Edits to a nanobody designed against ribosome-binding factor A

A phenylalanine on a helix of bacterial ribosome-binding factor A is the landmark of this site, its ring surrounded by nonpolar side chains of the starting nanobody. All structures and outcomes here are computed predictions, and none has been tested in the laboratory.

Target sequence: MLAGKRAGRVGDQILKEVADLLMRKVKDPRVQGVTLSGIDLGNDLKMAKVYYSLIGGPAEIQKAQSGLESAKGFIKREVGRSLGLKYLPEILFKYDPSLAQGDHMEKIFEKIKKDEARAGTRSPDRSGQTDLQEPDDE

Starting nanobody: EVQLVESGGRLVRTGGSLRLSCAASGSTSSISIYGWFRQAPGKEREVVALIDGRGSNTWHADFVKGRFTISRDNAKNTVYLQMNSLKPEDTAVYYCAALPRVPKYAYWGQGTQVTVSS

Structure prediction before any mutation:
Amino acid sequence: MLAGKRAGRVGDQILKEVADLLMRKVKDPRVQGVTLSGIDLGNDLKMAKVYYSLIGGPAEIQKAQSGLESAKGFIKREVGRSLGLKYLPEILFKYDPSLAQGDHMEKIFEKIKKDEARAGTRSPDRSGQTDLQEPDDE
Amino acid sequence: EVQLVESGGRLVRTGGSLRLSCAASGSTSSISIYGWFRQAPGKEREVVALIDGRGSNTWHADFVKGRFTISRDNAKNTVYLQMNSLKPEDTAVYYCAALPRVPKYAYWGQGTQVTVSS
Repeated sequence: MLAGKRAGRVGDQILKEVADLLMRKVKDPRVQGVTLSGIDLGNDLKMAKVYYSLIGGPAEIQKAQSGLESAKGFIKREVGRSLGLKYLPEILFKYDPSLAQGDHMEKIFEKIKKDEARAGTRSPDRSGQTDLQEPDDE
Repeated sequence: EVQLVESGGRLVRTGGSLRLSCAASGSTSSISIYGWFRQAPGKEREVVALIDGRGSNTWHADFVKGRFTISRDNAKNTVYLQMNSLKPEDTAVYYCAALPRVPKYAYWGQGTQVTVSS
């Protein structure tokens, strides 16, 4: 397997574990509004940049950054334990500056909506339709 | 898994008020953002308002600022949209949506119809 493909898979696993830890184990109120928007794990697996966003202005961002930094050591150890990594990558939390506050969240919702809609040409005979009343359509 | 059920949509007069409710159930602790969206006939769905999972921070689209307020009752796990000073242009199906902390996909309700008459 190419190093880039392994870094991608490991990065995805790290992102899921970090989200789980922020949900279940990190109780700092400063991070409770954080949404993880992505991860960039270097091909040598030494540095993981975890991108996040939130609703709010600079004060909320500063609080979130501080809370994430305070939890960084715990998160690094738990990620290493959970995923069985031989070497623990350094975790760096970065606010996602490419999107404005509410505009960022709107774009995330709209991107997901567009991806779902792109699948969605329906036949009349399937009027109850492929999109129709599916339990996990969303 | 998260299920969202909207209620409260109905016919109201211009200038009237209405409160929509969105009851969330399932693994709701994984949700970082709730939102209200709307879709008028022949138009794309658009975001109306957002609230974080704690109910602390909100965002409202410019076209509803001063008229609509999103809020959340944490004990009831319910998100509200208080709509005041309603206009015919607010006529739409209103959808509740929820975004998990890693937003690979969003959860959507089935929608509730709001109709504002002249």

Residues are numbered sequentially along each chain, not by an antibody scheme. The phenylalanine is target F109, which meets binder F37, A97, L99, A106 and W108. The binder's CDR3 loop also pairs with the backbone of a target strand at L36, while CDR1 and CDR2 reach target I55. Each mutant is made from, and compared with, the baseline, meaning the best design so far. All edits are in the binder.

(1) With G55A in CDR2 and V102P in CDR3, predicted affinity falls sharply. Binder G55 has no stable contact with the target, whereas V102 rests against target L15 and L36. The mutant cannot be placed reliably, so contacts do not explain the loss. Both edits restrict the backbone, but neither can be blamed alone. The starting design remains the baseline.

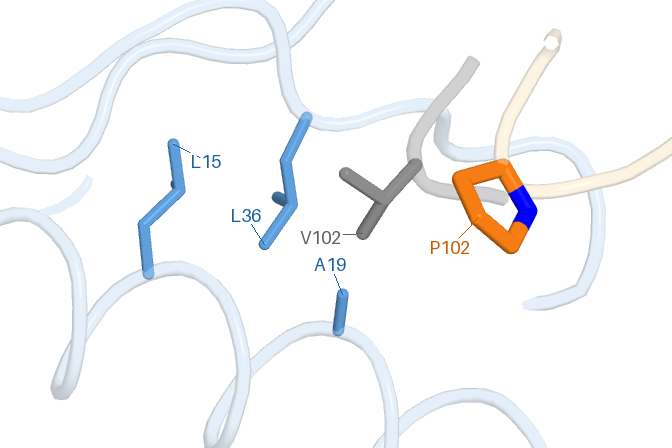
V102P beside target L15, A19 and L36, with the old side chain gray, the new one orange and target residues blue. Here and below, any dashes link polar atoms that lie close in one sampled model; the discussion ignores those that don't recur across predictions.

(2) The CDR3 edits R101I and Y105K bring a large rise in predicted affinity. Binder R101 hydrogen-bonds to the backbone of target Q32 and V34. Isoleucine gives up those bonds, packs against target A19 and M23, and keeps the backbone pairing with target L36. This nonpolar helix face plausibly suits a hydrocarbon side chain, though the edits are not tested separately. Binder residue 105 only grazes the target as either tyrosine or lysine, and binder N57 gains a hydrogen bond to the backbone of target I55. Both edits enter the baseline.

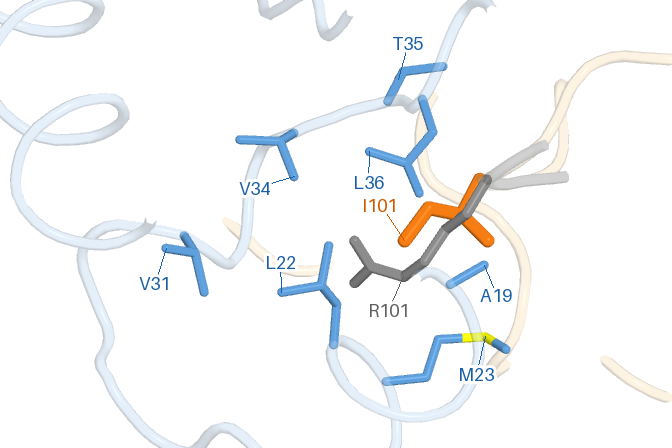
R101I among target A19, L22, M23, V34 and L36.

(3) Predicted affinity falls steeply when S30R in CDR1 is combined with I101Y. In the baseline, S30 brushes target M23, and I101 lies against target A19 and M23. No dependable model of the new complex emerges. Tyrosine may be too bulky for the space between helix and strand, but the long, charged arginine could also interfere.

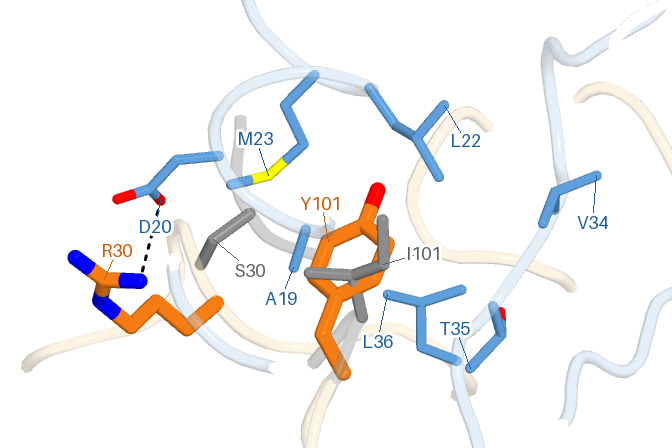
I101Y and S30R with target A19, D20, L22, M23 and L36.

(4) The CDR2 pair L50G and W59T causes a large fall in predicted affinity. Binder L50 covers target M105 and binder W59 lies over target G102, but their smaller replacements make only glancing contact. The nanobody shifts, bringing its L99 onto target I112 and breaking the bond from its N57 to target I55. Because glycine has no side chain, the surface around target G102 probably needs bulk from the binder to fill it.

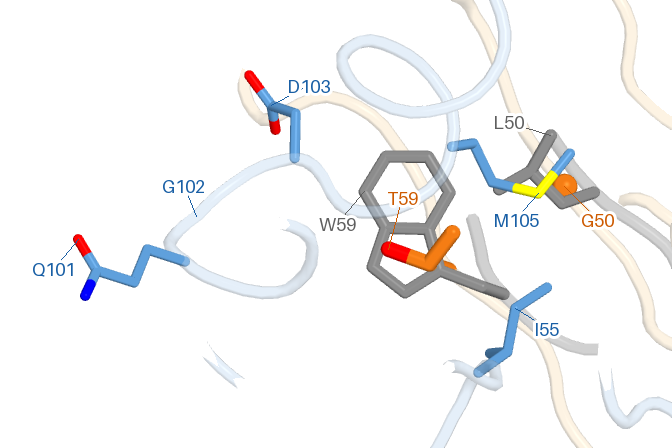
W59T and L50G near target I55, G102 and M105.

(5) For D52Q in CDR2 together with the reversion K105Y, predicted affinity falls. Both positions initially skim the target. In a shifted pose, Q52 packs against target G33 and I55, and Y105 against target E116. The added packing does not account for the decline, and the baseline keeps D52 and K105.

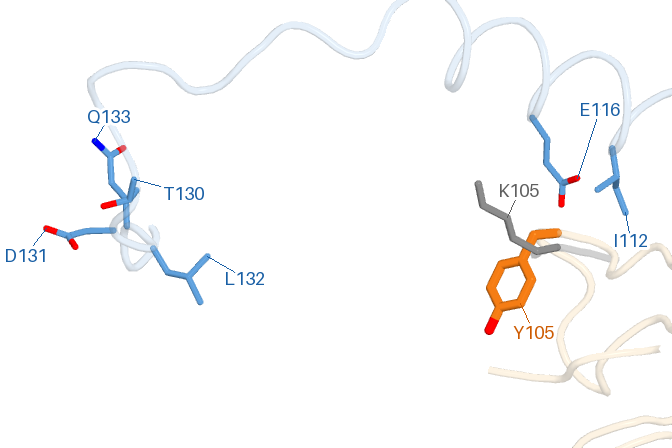
K105Y with target I112, E116, T130 and D131.

(6) Combining I101M with P103F makes predicted affinity fall sharply. Methionine retains the contacts with target A19 and M23 and adds target V34. Phenylalanine keeps proline's contacts with target T35 and S37, reaches target L99 and I108, and forms a backbone hydrogen bond with target L36. These apparent gains leave the loss unexplained, and neither edit is kept.

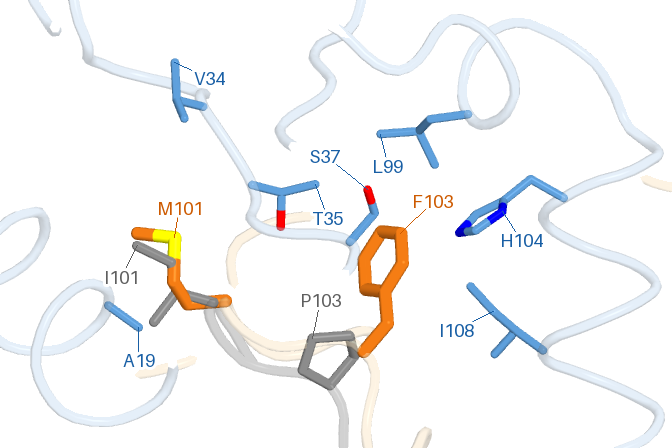
I101M and P103F beside target A19, V34, T35, S37, L99 and I108.

(7) Predicted affinity rises with V102P and P103I. Where V102 packs only against target L15, P102 also meets target A19 and L36. I103 stays on target T35, leaves target S37 and forms a backbone hydrogen bond with target L36, plausibly using the amide hydrogen that proline lacks.

Elsewhere, binder F37 and V47 settle onto target M105, I101 reaches target T35, and R45 moves away from the like-charged target K113. Binder I33 loses target M105, and binder A97 loses target F109. Since V102P also appears in mutant 1 and the same backbone bond in mutant 6, the benefit seems to depend on the combination. Both edits join the baseline.

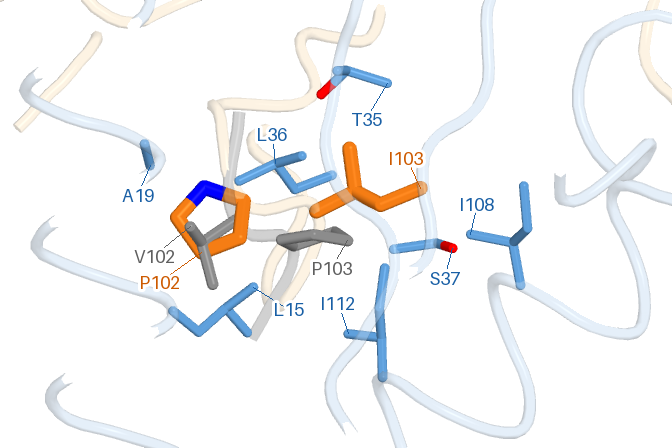
P103I and V102P against target L15, A19, T35, L36 and S37.

(8) I51P in CDR2 and P102G produce a steep fall in predicted affinity. Binder I51 hardly reaches the target, while P102 sits against target L15, A19 and L36. The mutant's placement is uncertain. Glycine would remove that packing and loosen CDR3, and proline at 51 could distort the nanobody's own fold.

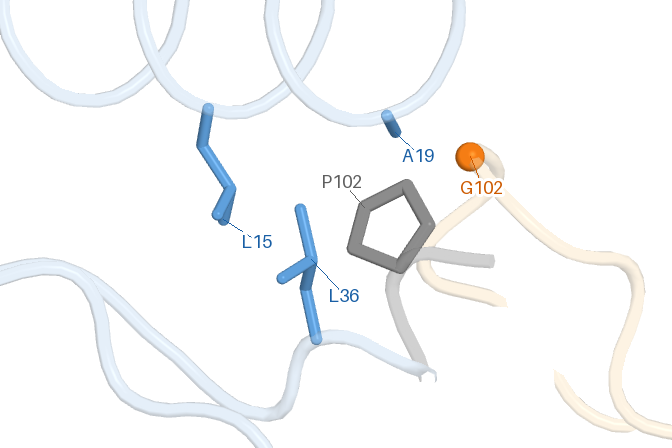
P102G overlaid on the baseline pose, with target L15, A19 and L36.

(9) When S32M in CDR1 accompanies I101V, predicted affinity falls far below the baseline. Binder S32 hydrogen-bonds to target T35, and I101 touches target A19, L22, T35 and L36. With no trustworthy pose for the mutant, the cause can only be inferred: methionine lacks serine's hydroxyl, and valine has less reach into the nonpolar patch.

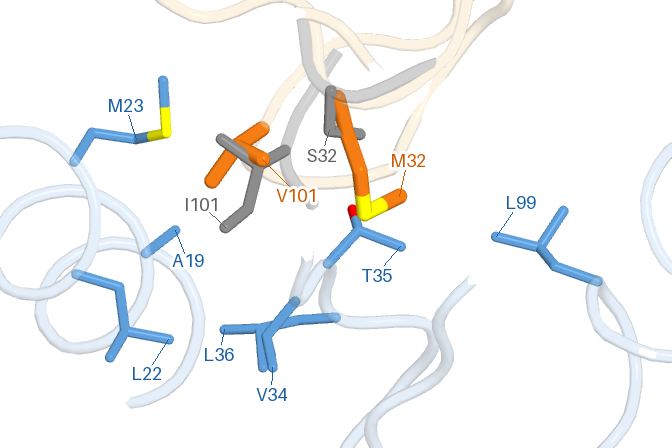
I101V and S32M laid onto the baseline pose, near target A19, L22, T35 and L36.

(10) A large fall in predicted affinity follows D52I and I103D. Binder D52 lies at the fringe of target G33 and I55, while I103 rests on target T35 and pairs with target L36. The new contacts cannot be assigned with confidence. Aspartate may be costly because its charge would be partly shielded from water beside the strand, although D52I may contribute too.

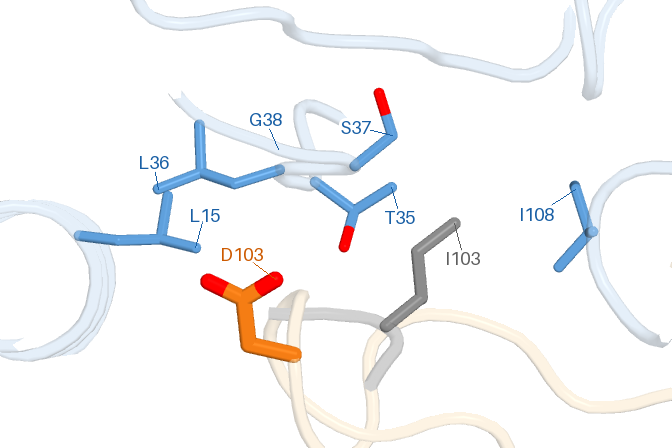
I103D superposed on the baseline pose, with target L15, T35, L36, S37 and I108.

(11) The mutant carrying I101V and I103V shows a sharp fall in predicted affinity. V101 keeps target A19 and T35 but loses target L22 and L36. V103 preserves the backbone bond while trading target T35 for S37 and I112. The nanobody repositions, and its F37 and V47 leave target M105. Each edit removes just one carbon, which suggests that the fit depends closely on side-chain length at one or both positions.

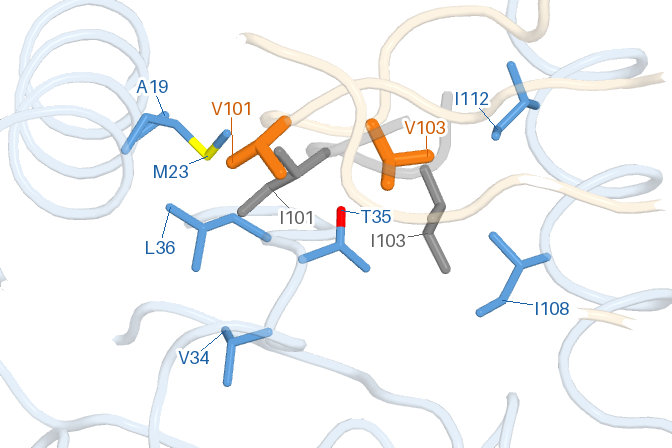
I101V and I103V with target A19, T35, L36 and I112.

(12) With I33R in CDR1 and P102L, predicted affinity falls. Binder I33 packs against target I55 and L99; arginine keeps the former and hydrogen-bonds to target S53. L102 holds target L15 and L36 but exchanges target A19 for K16. As the pose moves, binder I101 regains its backbone bond with target L36 but stops packing against target T35 and L36. The new bonds apparently do not make up for the disturbed nonpolar fit.

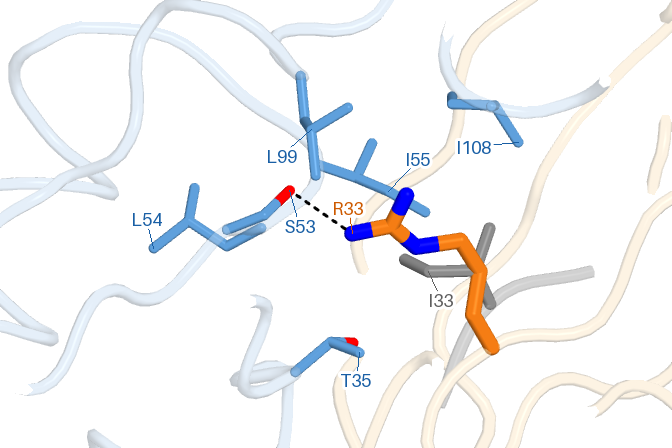
I33R beside target T35, S53, I55 and L99.

(13) Predicted affinity falls heavily for I33N paired with A106V in CDR3. Asparagine only grazes target I55 and L99, where isoleucine sits snugly. V106 makes firmer contact than alanine with target I112, and a change in pose brings binder R45 against target F109. Lost nonpolar contact at binder position 33 is a plausible cause, but added bulk at 106 cannot be excluded.

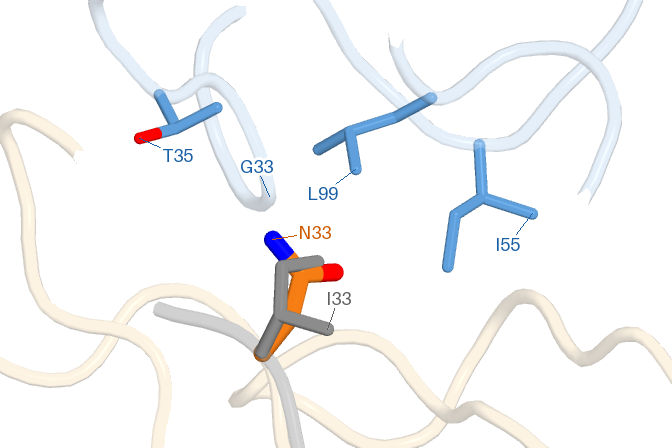
I33N with target G33, T35, I55 and L99.

(14) D52L and the CDR3 edit K104W lead to a steep fall in predicted affinity. Binder K104 forms a salt bridge with target D115, whereas tryptophan lies against target D12 and L15. L52 packs more closely than aspartate on target G33 and I55. The binder shifts and its W108 bonds to target E116, but its I33, F37 and I101 lose target I55, M105 and L22, respectively. The new contacts seem a poor exchange for the charge pair and the established packing.

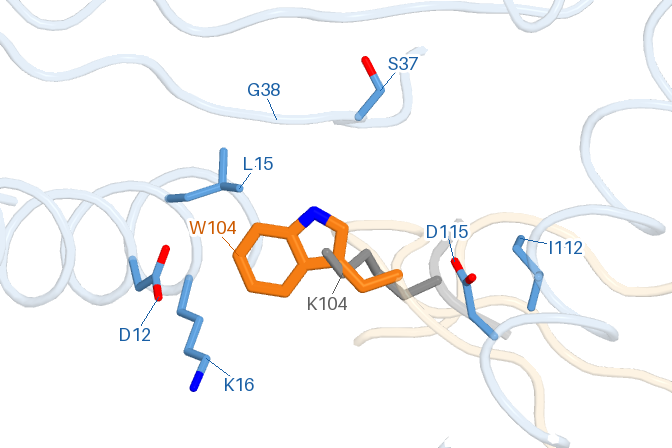
K104W among target D12, L15, I112 and D115.

(15) After the CDR3 edits L99I and I103G, predicted affinity falls by a wide margin. Binder L99 has only faint contact with target M105, F109 and I112, while I103 lies along target T35 and L36. The mutant has no reliably modelled binding mode. Glycine could still form the backbone bond, but its flexibility and missing side chain may undermine the pairing. The share due to L99I is unknown.

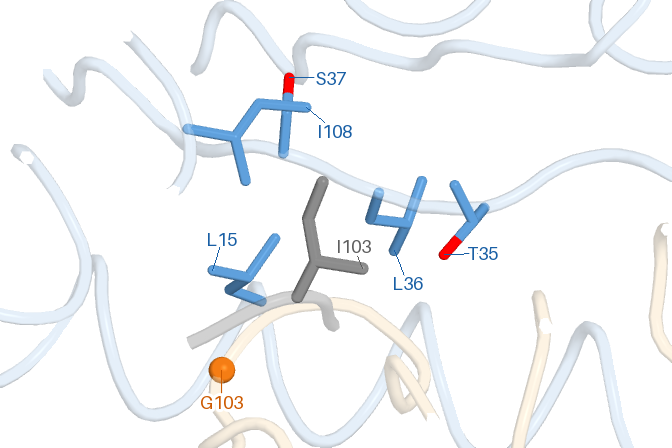
I103G placed on the baseline pose, with target L15, T35, L36 and S37.

(16) N57E in CDR2 and A106L together make predicted affinity fall sharply. Glutamate still touches target I55, but it loses asparagine's hydrogen bond to that backbone and sits near the negative charge of target E60. L106 packs against target F109 and I112, which alanine scarcely reaches, while binder F37 loses target M105 and binder I101 loses target L22. Charge repulsion, crowding at the helix or both may be responsible.

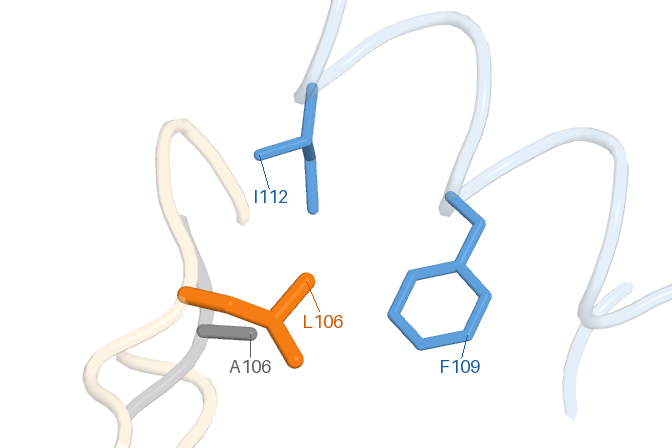
A106L next to target F109 and I112.

The best design overall is mutant 7, which carries R101I, V102P, P103I and Y105K. Its predicted affinity is far above that of the starting nanobody, and its interface is modelled with moderate confidence.

Final nanobody: EVQLVESGGRLVRTGGSLRLSCAASGSTSSISIYGWFRQAPGKEREVVALIDGRGSNTWHADFVKGRFTISRDNAKNTVYLQMNSLKPEDTAVYYCAALPIPIKKAYWGQGTQVTVSS

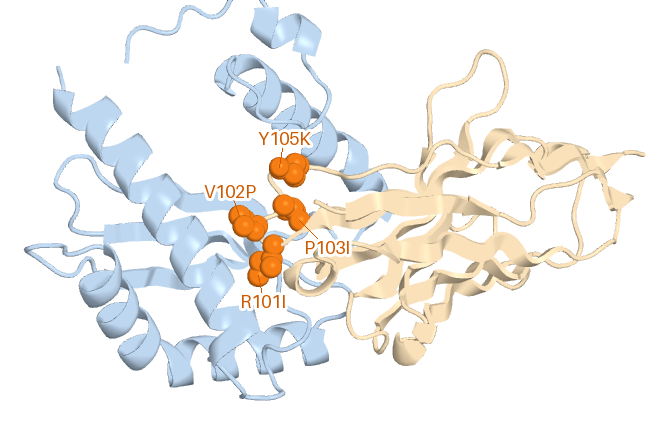
The whole final complex, with the target pale blue, the binder pale orange and side chains that differ from the start as orange spheres.

The predictions favor a binder whose CDR3 lays closely fitted nonpolar side chains between the target helix bearing L15, A19 and L22 and the target strand at T35 and L36. Binder I101, P102 and I103 do this best among the combinations tried, with residue 103 also pairing with the strand's backbone. The target helix bearing G102, M105 and F109 is best covered by aromatic and aliphatic groups, here binder F37, V47, L50, W59 and W108, while nonpolar binder I33 spans target I55 and L99. The favored polar contacts join binder S32 to target T35, binder R54 and N57 to the target backbone at Q32 and I55, and binder K104 to target D115.

Because the edits come in pairs, advice about single positions remains an inference. On the binder, the predictions disfavor shrinking residues 50, 59 or 101 to 103, placing aromatic rings at 101, 103 or 104, making 33 polar, replacing D52, enlarging A106, and adding negative charge at 57 or 103. They favor preserving the fit across both target helices and the strand over collecting extra contacts at any one spot.